Designing a minibinder against a calcineurin-like phosphoesterase

An aspartate on a strand, close to the leucines of a neighboring helix, marks this site on a calcineurin-like phosphoesterase domain-containing protein from Bacteroidota. All structures and effects of sequence changes described here are computed predictions, not measurements.

The target sequence: MQQNYFTLPKGQKAYFASDFHLGAPSMELSMMREKRIVRWLDEIAKDAGVLFLVGDLFDFWFEYRHVVPKGYVRFLGKLAELSDRGVQIVVFIGNHDLWIKDYLKEQVSAIIYATAQDVQINGKYFHIAHGDGLDPADKKFRLIKKVFTNPFCQWLFSWLHPDVGVALANAWSGRSRKEKEGQNDDAHLIRYSEGLQALSPHDFYMYGDCHIDRLQDLEGAIYCNLGDWITRSTYARFDGENLELLTFEG

The starting binder, 63 residues long: QEEKLKKMSREERRKLYEEAKEKLKKLIKENGDDPDRTNFYIQYRDGKFYVYYRGKYYVLLEV

Predicted starting complex, target first:
């Protein structure tokens, strides 16, 4: 696995976070969360070698040929600053920002992954995924994802006036978020990870999607779900040997 | 079921897993999907690596 091998420079760490959902529930509340995320990025800039953003950074994201949704200037600018300093930015596409294309790759030199990845960091084996669509019994979600990622369907959507398209997408994203409230469960990810550990041992399993912050033993490995930044502002830090799940207080 | 895998070395299991992933990528591509945008679960039973894809189980690899 060539592109999936990372060696942390001496004294530097790998950081993981997910589920910022920037843009939700309102731009005003999102701005407050964006500023808190930037303060966190400023703090980790002191020793970050690589930053893994594990899906659902935006509550909705769509790229037209020449246009992206306005906003998020502080977050995007901070990512660009980190990239310019030599921090490797890695972004996983989530279920709310399925339509990420080239913008982050072009503007912040991000590596973009749409699927689960097996990576090595300092010789430790990580399985990293946002977590959406990993339930083999969920045929409805897989069909919806296939439609949303279809180039022709995306082309049809791009013919809508952007204000109309974004309004429809925000309504969908808001409904999807409300359906998950109070129903947070990561049992399917734990079961999937147990199956994979038996098949091919990893050292760490990293997920988002479920908005549950969890760090626990898993058959000789560590299972980590990153939680979100809507409620508890949790992130993971890997020092080359050990993984910690932390809450940002600032 | 898992006992046959547990008797293999870690390196041996990882090589089989990597081979199964490559065969899964070929299966996805042959069916007109993008292997870089499709996640499916690889399972193991009775010496065979399986995937459930488009309503069918496919054997990716036998041990």
């Amino acid at each position: 696995m060539q592109q999936n091998y990372f060696t942390l420079p001496k004294g530097q760490k790998a950081y993981f976070a997910s589920d910022f959902h920037l843009g939700a529930p309102s731009m005003e509340l999102s701005m407050m969360r964006e500023k808190r995320i930037v303060r966190w990025l400023d703090e980790i800039a002191k020793d970050a070698g690589v930053l893994f953003l594990v899906g659902d950074l935006f509550d909705f994201w769509f790229e037209y040929r020449h246009v992206v949704p306005k906003g998020y200037v502080r977050f995007l600018g901070k990512l660009a600053e980190l990239s310019d300093r030599g921090v490797q930015i890695v972004v996983f596409i989530g279920n709310h920002d399925l339509w990420i294309k080239d913008y982050l790759k072009e503007q912040v030199s991000a590596i973009i992954y749409a699927t689960a990845q097996d990576v090595q960091i300092n010789g430790k084996y990580f399985h990293i995924a946002h977590g959406d669509g990993l339930d083999p019994a969920d045929k409805k979600f897989r069909l919806i994802k296939k439609v949303f990622t279809n180039p022709f369907c995306q082309w049809l959507f791009s013919w809508l006036h952007p204000d109309v398209g974004v309004a429809l997408a925000n309504a969908w994203s808001g409904r999807s978020r409300k359906e998950k409230e109070g129903q947070n469960d990561d049992a399917h990810l734990i079961r999937y990870s147990e199956g994979l550990q038996a098949l091919s041992p990893h050292d760490f399993y990293m997920y988002g999607d479920c908005h549950i912050d969890r760090l626990q033993d898993l058959e000789g490995a560590i299972y980590c779900n990153l939680g979100d930044w809507i409620t508890r502002s949790t992130y993971a830090r890997f020092d080359g040997e050990n993984l910690e799940l932390l809450t940002f207080e600032g | 079921q898992e006992e046959k895998l547990k008797k293999m070395s870690r390196e041996e299991r990882r090589k089989l897993y990597e081979e199964a992933k490559e065969k899964l990528k070929k299966l996805i591509k042959e069916n007109g999907d993008d292997p870089d945008r499709t996640n499916f679960y690889i399972q193991y039973r009775d010496g065979k690596f399986y995937v459930y894809y488009r309503g069918k189980y496919y054997v990716l690899l036998e041990v």

That aspartate, target Asp118, begins with a hydrogen bond to binder Tyr17 and a salt bridge to binder Lys21, both on the second helix. Each variant is compared with the best design so far, called the parent, and its changes carry forward only if it improves on that parent.

What happens on changing arginine 10 to tyrosine, tyrosine 17 to phenylalanine and aspartate 33 to tyrosine? Result: the calculation strongly disfavors the variant and cannot place it reliably. In the parent, binder Arg10 grazes target Pro201, and loop residue Asp33 pairs with target Lys146. Phenylalanine lacks the hydroxyl for bonding to target Asp118, but any of the changes could be responsible.

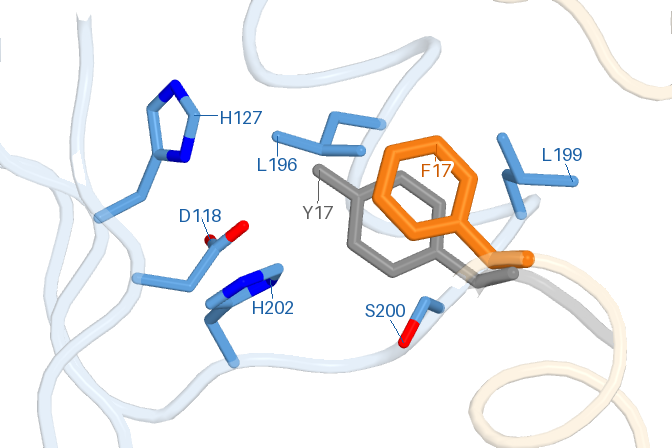
Tyrosine 17 to phenylalanine, overlaid on the parent's pose, with the old side chain gray, the new one orange and target residues, including Asp118 and Leu196, blue. Only one of the repeated predictions is pictured each time, with dashes for its possible hydrogen bonds; a bond that most other predictions lack is treated as absent in the text.

How about leucine 5 to methionine, arginine 14 to asparagine and arginine 54 to glutamate? Result: the predicted effect is negative, and the pose becomes uncertain. Glutamate removes a positive charge near target Lys146, but disturbing binder Leu5 against target Leu199, or binder Arg14 against target Tyr125 and Pro201, may outweigh any relief.

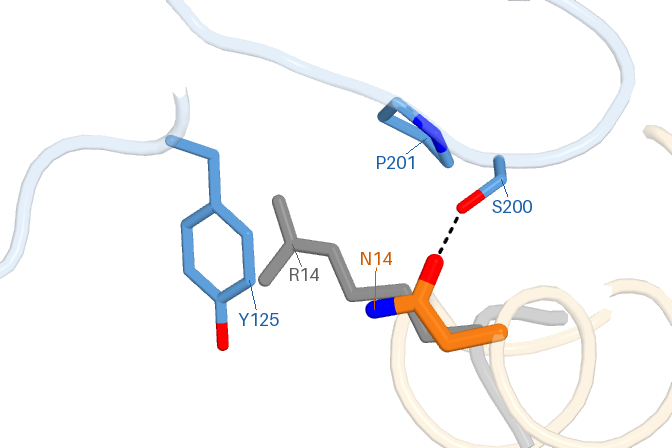
Arginine 14 to asparagine, beside target Tyr125, Ser200 and Pro201.

What does arginine 45 to glutamate do in the first strand? Result: the predicted effect is neutral, so the parent stays. Neither side chain keeps contact with the target, which may be why reversing the charge is tolerated.

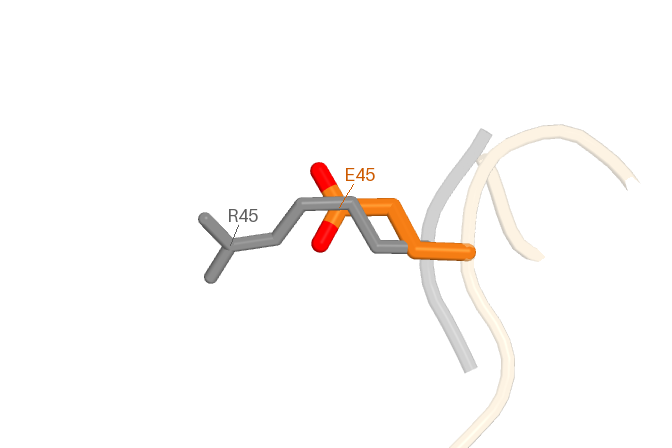
Arginine 45 to glutamate, with no target residue near enough to draw.

What follows from tyrosine 17 to leucine? Result: this is expected to reduce affinity greatly. No dependable pose remains. Tyrosine lies against target Leu196, Leu199 and Ser200 while bonding to Asp118, and a hydrophobic side chain without its ring and hydroxyl seems insufficient.

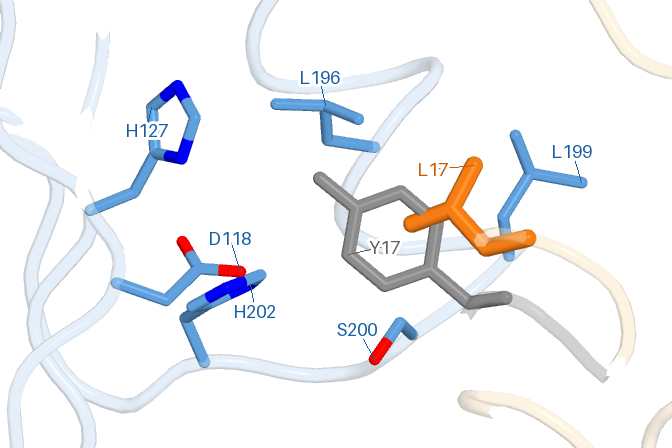
Tyrosine 17 to leucine, among target Asp118, Leu196, Leu199 and Ser200.

And arginine 13 to glycine, glutamate 18 to leucine and tyrosine 52 to valine? Result: the combination is heavily disfavored by the calculation, and its placement is unclear. Leucine removes a negative charge near target Asp118, but glycine gives up the side chain reaching target Ala198 and Pro201 and may loosen the second helix. Binder Tyr52 has only marginal contacts in the parent. The individual effects cannot be separated.

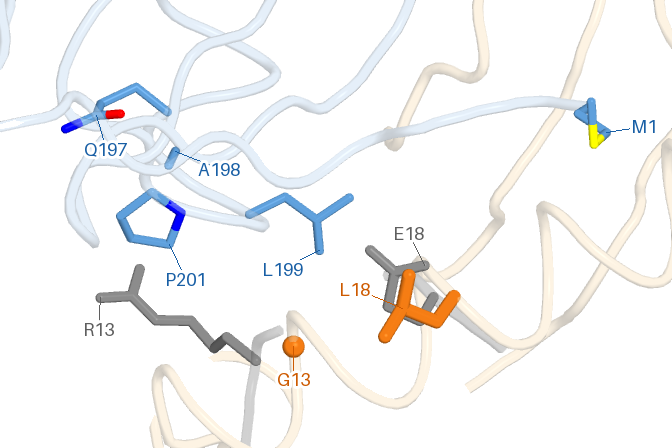
Arginine 13 to glycine and glutamate 18 to leucine, with target Ala198, Leu199 and Pro201.

How does arginine 14 to leucine fare? Result: affinity is expected to fall. The new pose is unreliable, but the parent's arginine rests on target Tyr125 and hydrogen-bonds to the backbone of Pro201. Leucine and the earlier asparagine are both shorter, suggesting that a long hydrogen-bond donor suits this spot.

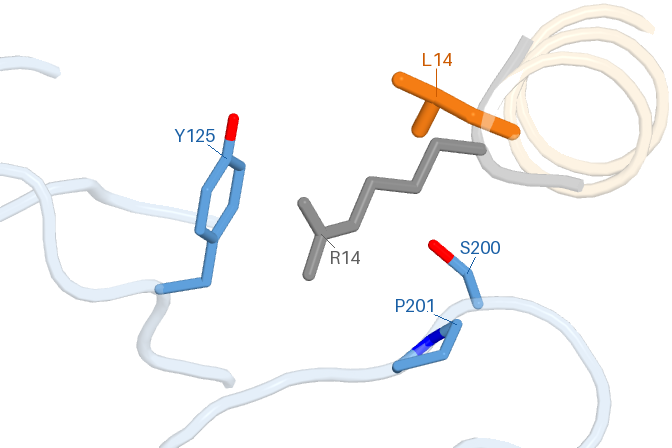
Arginine 14 to leucine, near target Tyr125 and Pro201.

What about asparagine 39 to aspartate, in a binder loop? Result: the calculation favors it, and it becomes the parent. The residue keeps its hydrogen bond to the backbone of target Ala116 and trades contact with Leu134 for Thr115. Binder Tyr44 also meets target Leu199, so the benefit may come from a subtly different fit.

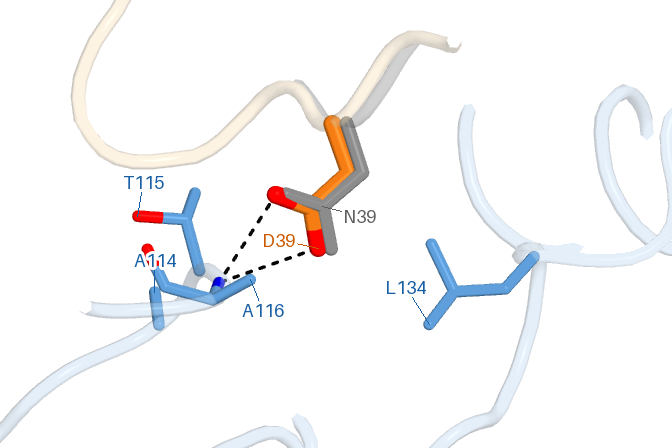
Asparagine 39 to aspartate, with target Thr115, Ala116 and Leu134.

Next door, what does phenylalanine 40 to leucine do? Result: the predicted effect is positive, and the change is kept. Neither residue steadily touches the target, so the effect is probably indirect. Binder Arg13 gains contact with target Leu199 and binder Tyr41 with target Ala129, although binder Asp39 now approaches the like-charged target Asp132.

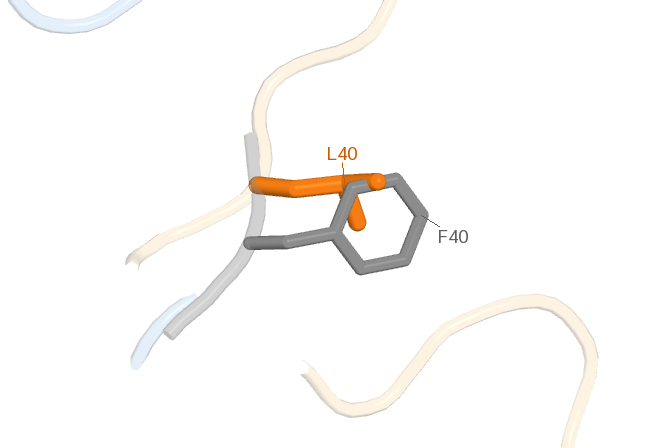
Phenylalanine 40 to leucine, with no target residue within drawing range.

What if the change is tyrosine 41 to serine? Result: it is disfavored by the calculation. This loop tyrosine contacts target Ala116, Ala129, Gly133, Leu134 and Tyr192, whereas serine only skims the last two. In this pose, the ring appears to fill space that serine cannot.

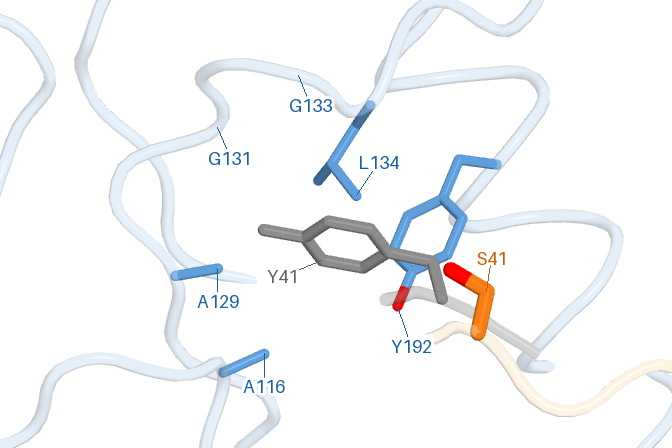
Tyrosine 41 to serine, among target Ala116, Ala129, Leu134 and Tyr192.

Back on the second helix, what comes of arginine 13 to tyrosine? Result: the predicted effect is strongly negative, with no trustworthy pose. Arginine hydrogen-bonds to the backbone of target Ala198 and lies along Leu199 and Pro201. A stiff ring probably cannot reproduce that fit at the end of the target's helix.

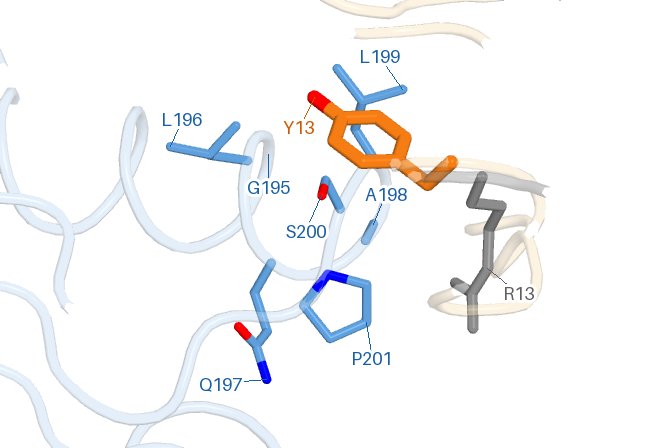
Arginine 13 to tyrosine, overlaid on the parent's pose near target Ala198, Leu199 and Pro201.

How does the loop take isoleucine 42 to proline? Result: a large drop in affinity is expected. Both residues only brush target Leu199, but binder Tyr41 loses contact with target Ala129 and Gly133. Proline's constrained backbone may pull the neighboring ring out of place.

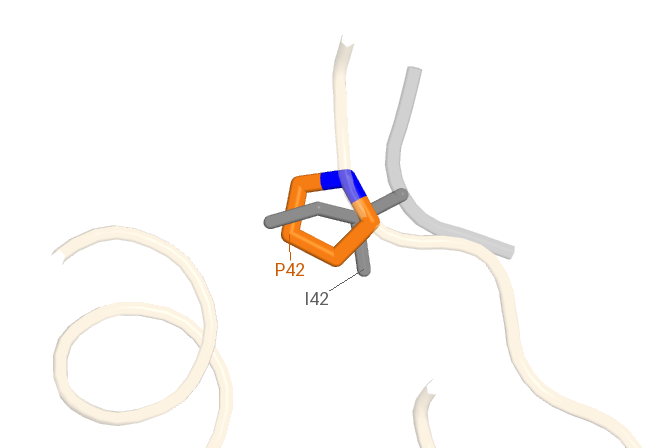
Isoleucine 42 to proline, with the parent overlaid on the new pose and no target residue near enough to draw.

What about glycine 55 to asparagine, in another loop? Result: the calculation is essentially indifferent, and the parent stays. Neither residue holds a target contact, and binder Arg13 loses touch with target Leu199 at no evident cost.

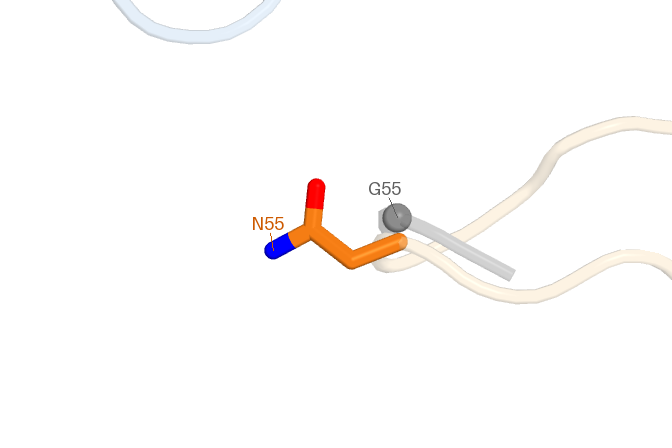
Glycine 55 to asparagine, with no target residue close enough to show.

What happens with tyrosine 41 to serine, isoleucine 42 to proline and phenylalanine 49 to leucine together? Result: the variant is expected to enhance affinity and becomes the parent. The binder settles differently. Its Pro42 meets target Leu134, its Ser41 grazes target Thr115, and position 49, on the second strand, eases away from target Leu199. Binder Asp36 now hydrogen-bonds to target Gln3, leans on Tyr113 and pairs backbones with Ala114. Two changes disfavored separately thus belong to a favored combination, perhaps because the new pose no longer relies on the ring at 41. No single change can take the credit.

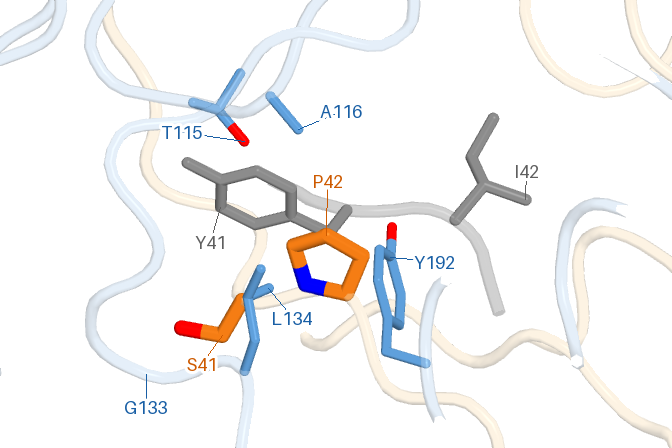
Tyrosine 41 to serine and isoleucine 42 to proline, with the parent overlaid on the new pose near target Thr115, Leu134 and Tyr192.

In this setting, what does aspartate 39 to asparagine do? Result: predicted affinity is about the same, so aspartate stays. Its salt bridge to target Lys145 in the shifted pose gives way to faint contacts with Ala114, Lys145 and Thr149, suggesting that the charge is dispensable here.

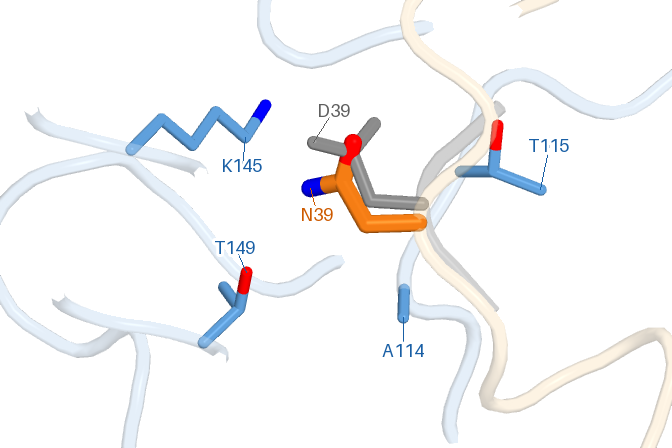
Aspartate 39 to asparagine, beside target Ala114, Lys145 and Thr149.

How about arginine 37 to tyrosine, leucine 49 to valine and leucine 61 to isoleucine? Result: the calculation disfavors them. In the parent's loop, Arg37 forms a salt bridge with target Asp102 and hydrogen bonds to the backbones of Lys101 and Ile112, while tyrosine merely rests on Ala114. The pose moves and binder Asp36 loses its contacts. Position 49 gains packing against target Leu199 as position 61, on the third strand, loses it. The lost polar network is a plausible cause, though it is not isolated.

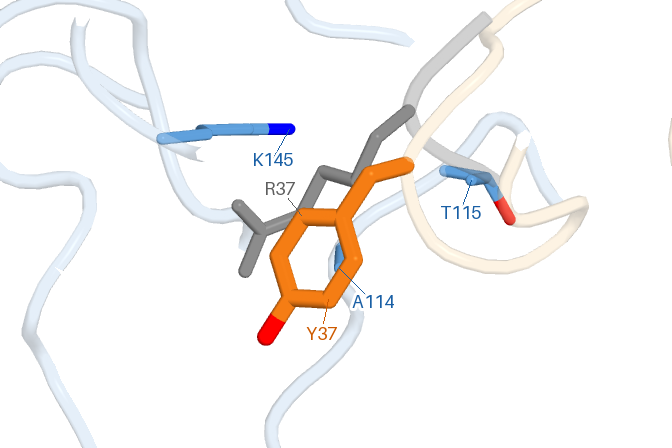
Arginine 37 to tyrosine, with the parent overlaid on the new pose near target Ala114, Thr115 and Lys145.

What follows from threonine 38 to glycine, arginine 54 to glutamate and glycine 55 to asparagine? Result: the predicted effect is sharply negative. Threonine lightly touches target Ala114 and Thr115, whereas glycine's backbone bonds to Lys145. Binder Asp36 loses its bonds to target Gln3 and Ala114, and binder Arg37 its bond to target Lys101. Glycine may make this loop too flexible, though positions 54 and 55 could contribute despite lacking steady contacts.

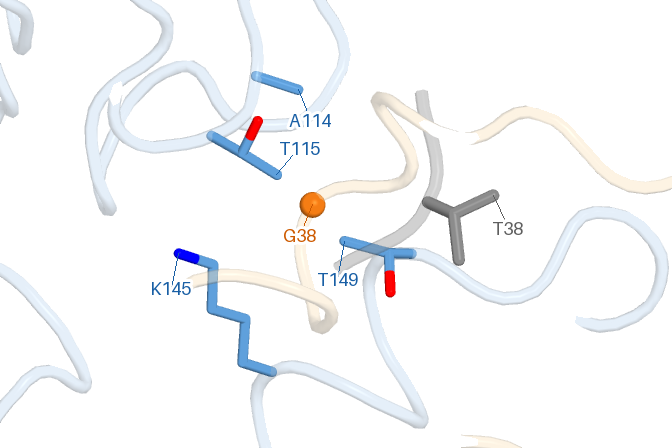
Threonine 38 to glycine, with the parent overlaid on the new pose near target Ala114, Thr115 and Lys145.

The best design, strongly favored over the start and confidently placed by the calculation, carries asparagine 39 to aspartate, phenylalanine 40 to leucine, tyrosine 41 to serine, isoleucine 42 to proline and phenylalanine 49 to leucine.

Its sequence: QEEKLKKMSREERRKLYEEAKEKLKKLIKENGDDPDRTDLSPQYRDGKLYVYYRGKYYVLLEV

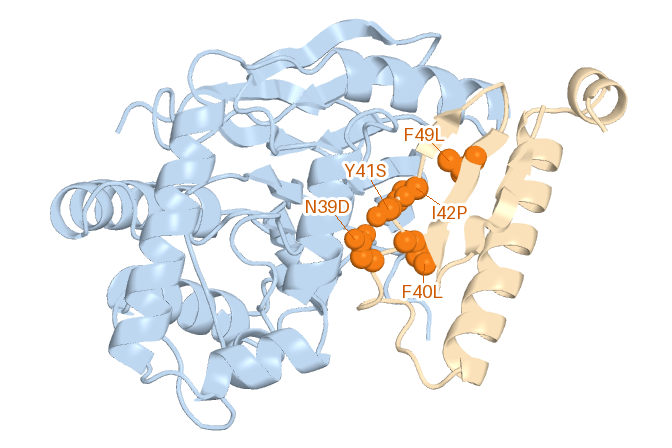
The final complex, with the target pale blue, the binder pale orange and side chains that differ from the start as orange spheres.

The predictions favor a binder helix with tyrosine at 17, bonding to target Asp118, and arginines at 13 and 14, reaching the target backbone at Ala198 and Pro201. Binder Lys21 adds a salt bridge, and binder Tyr44, Leu61 and Val63 cover target Leu199, though none is tested alone. In the binder loop, the favored arrangement has Asp36 against target Gln3 and Ala114, Arg37 against target Asp102, and leucine at 40. Serine 41 and proline 42 are favored when introduced together with leucine 49, after which position 39 accepts aspartate or asparagine. The predictions argue against replacing the helix's hydrogen-bonding anchors, introducing that serine or proline alone, and combinations that disrupt the polar contacts of positions 36 and 37.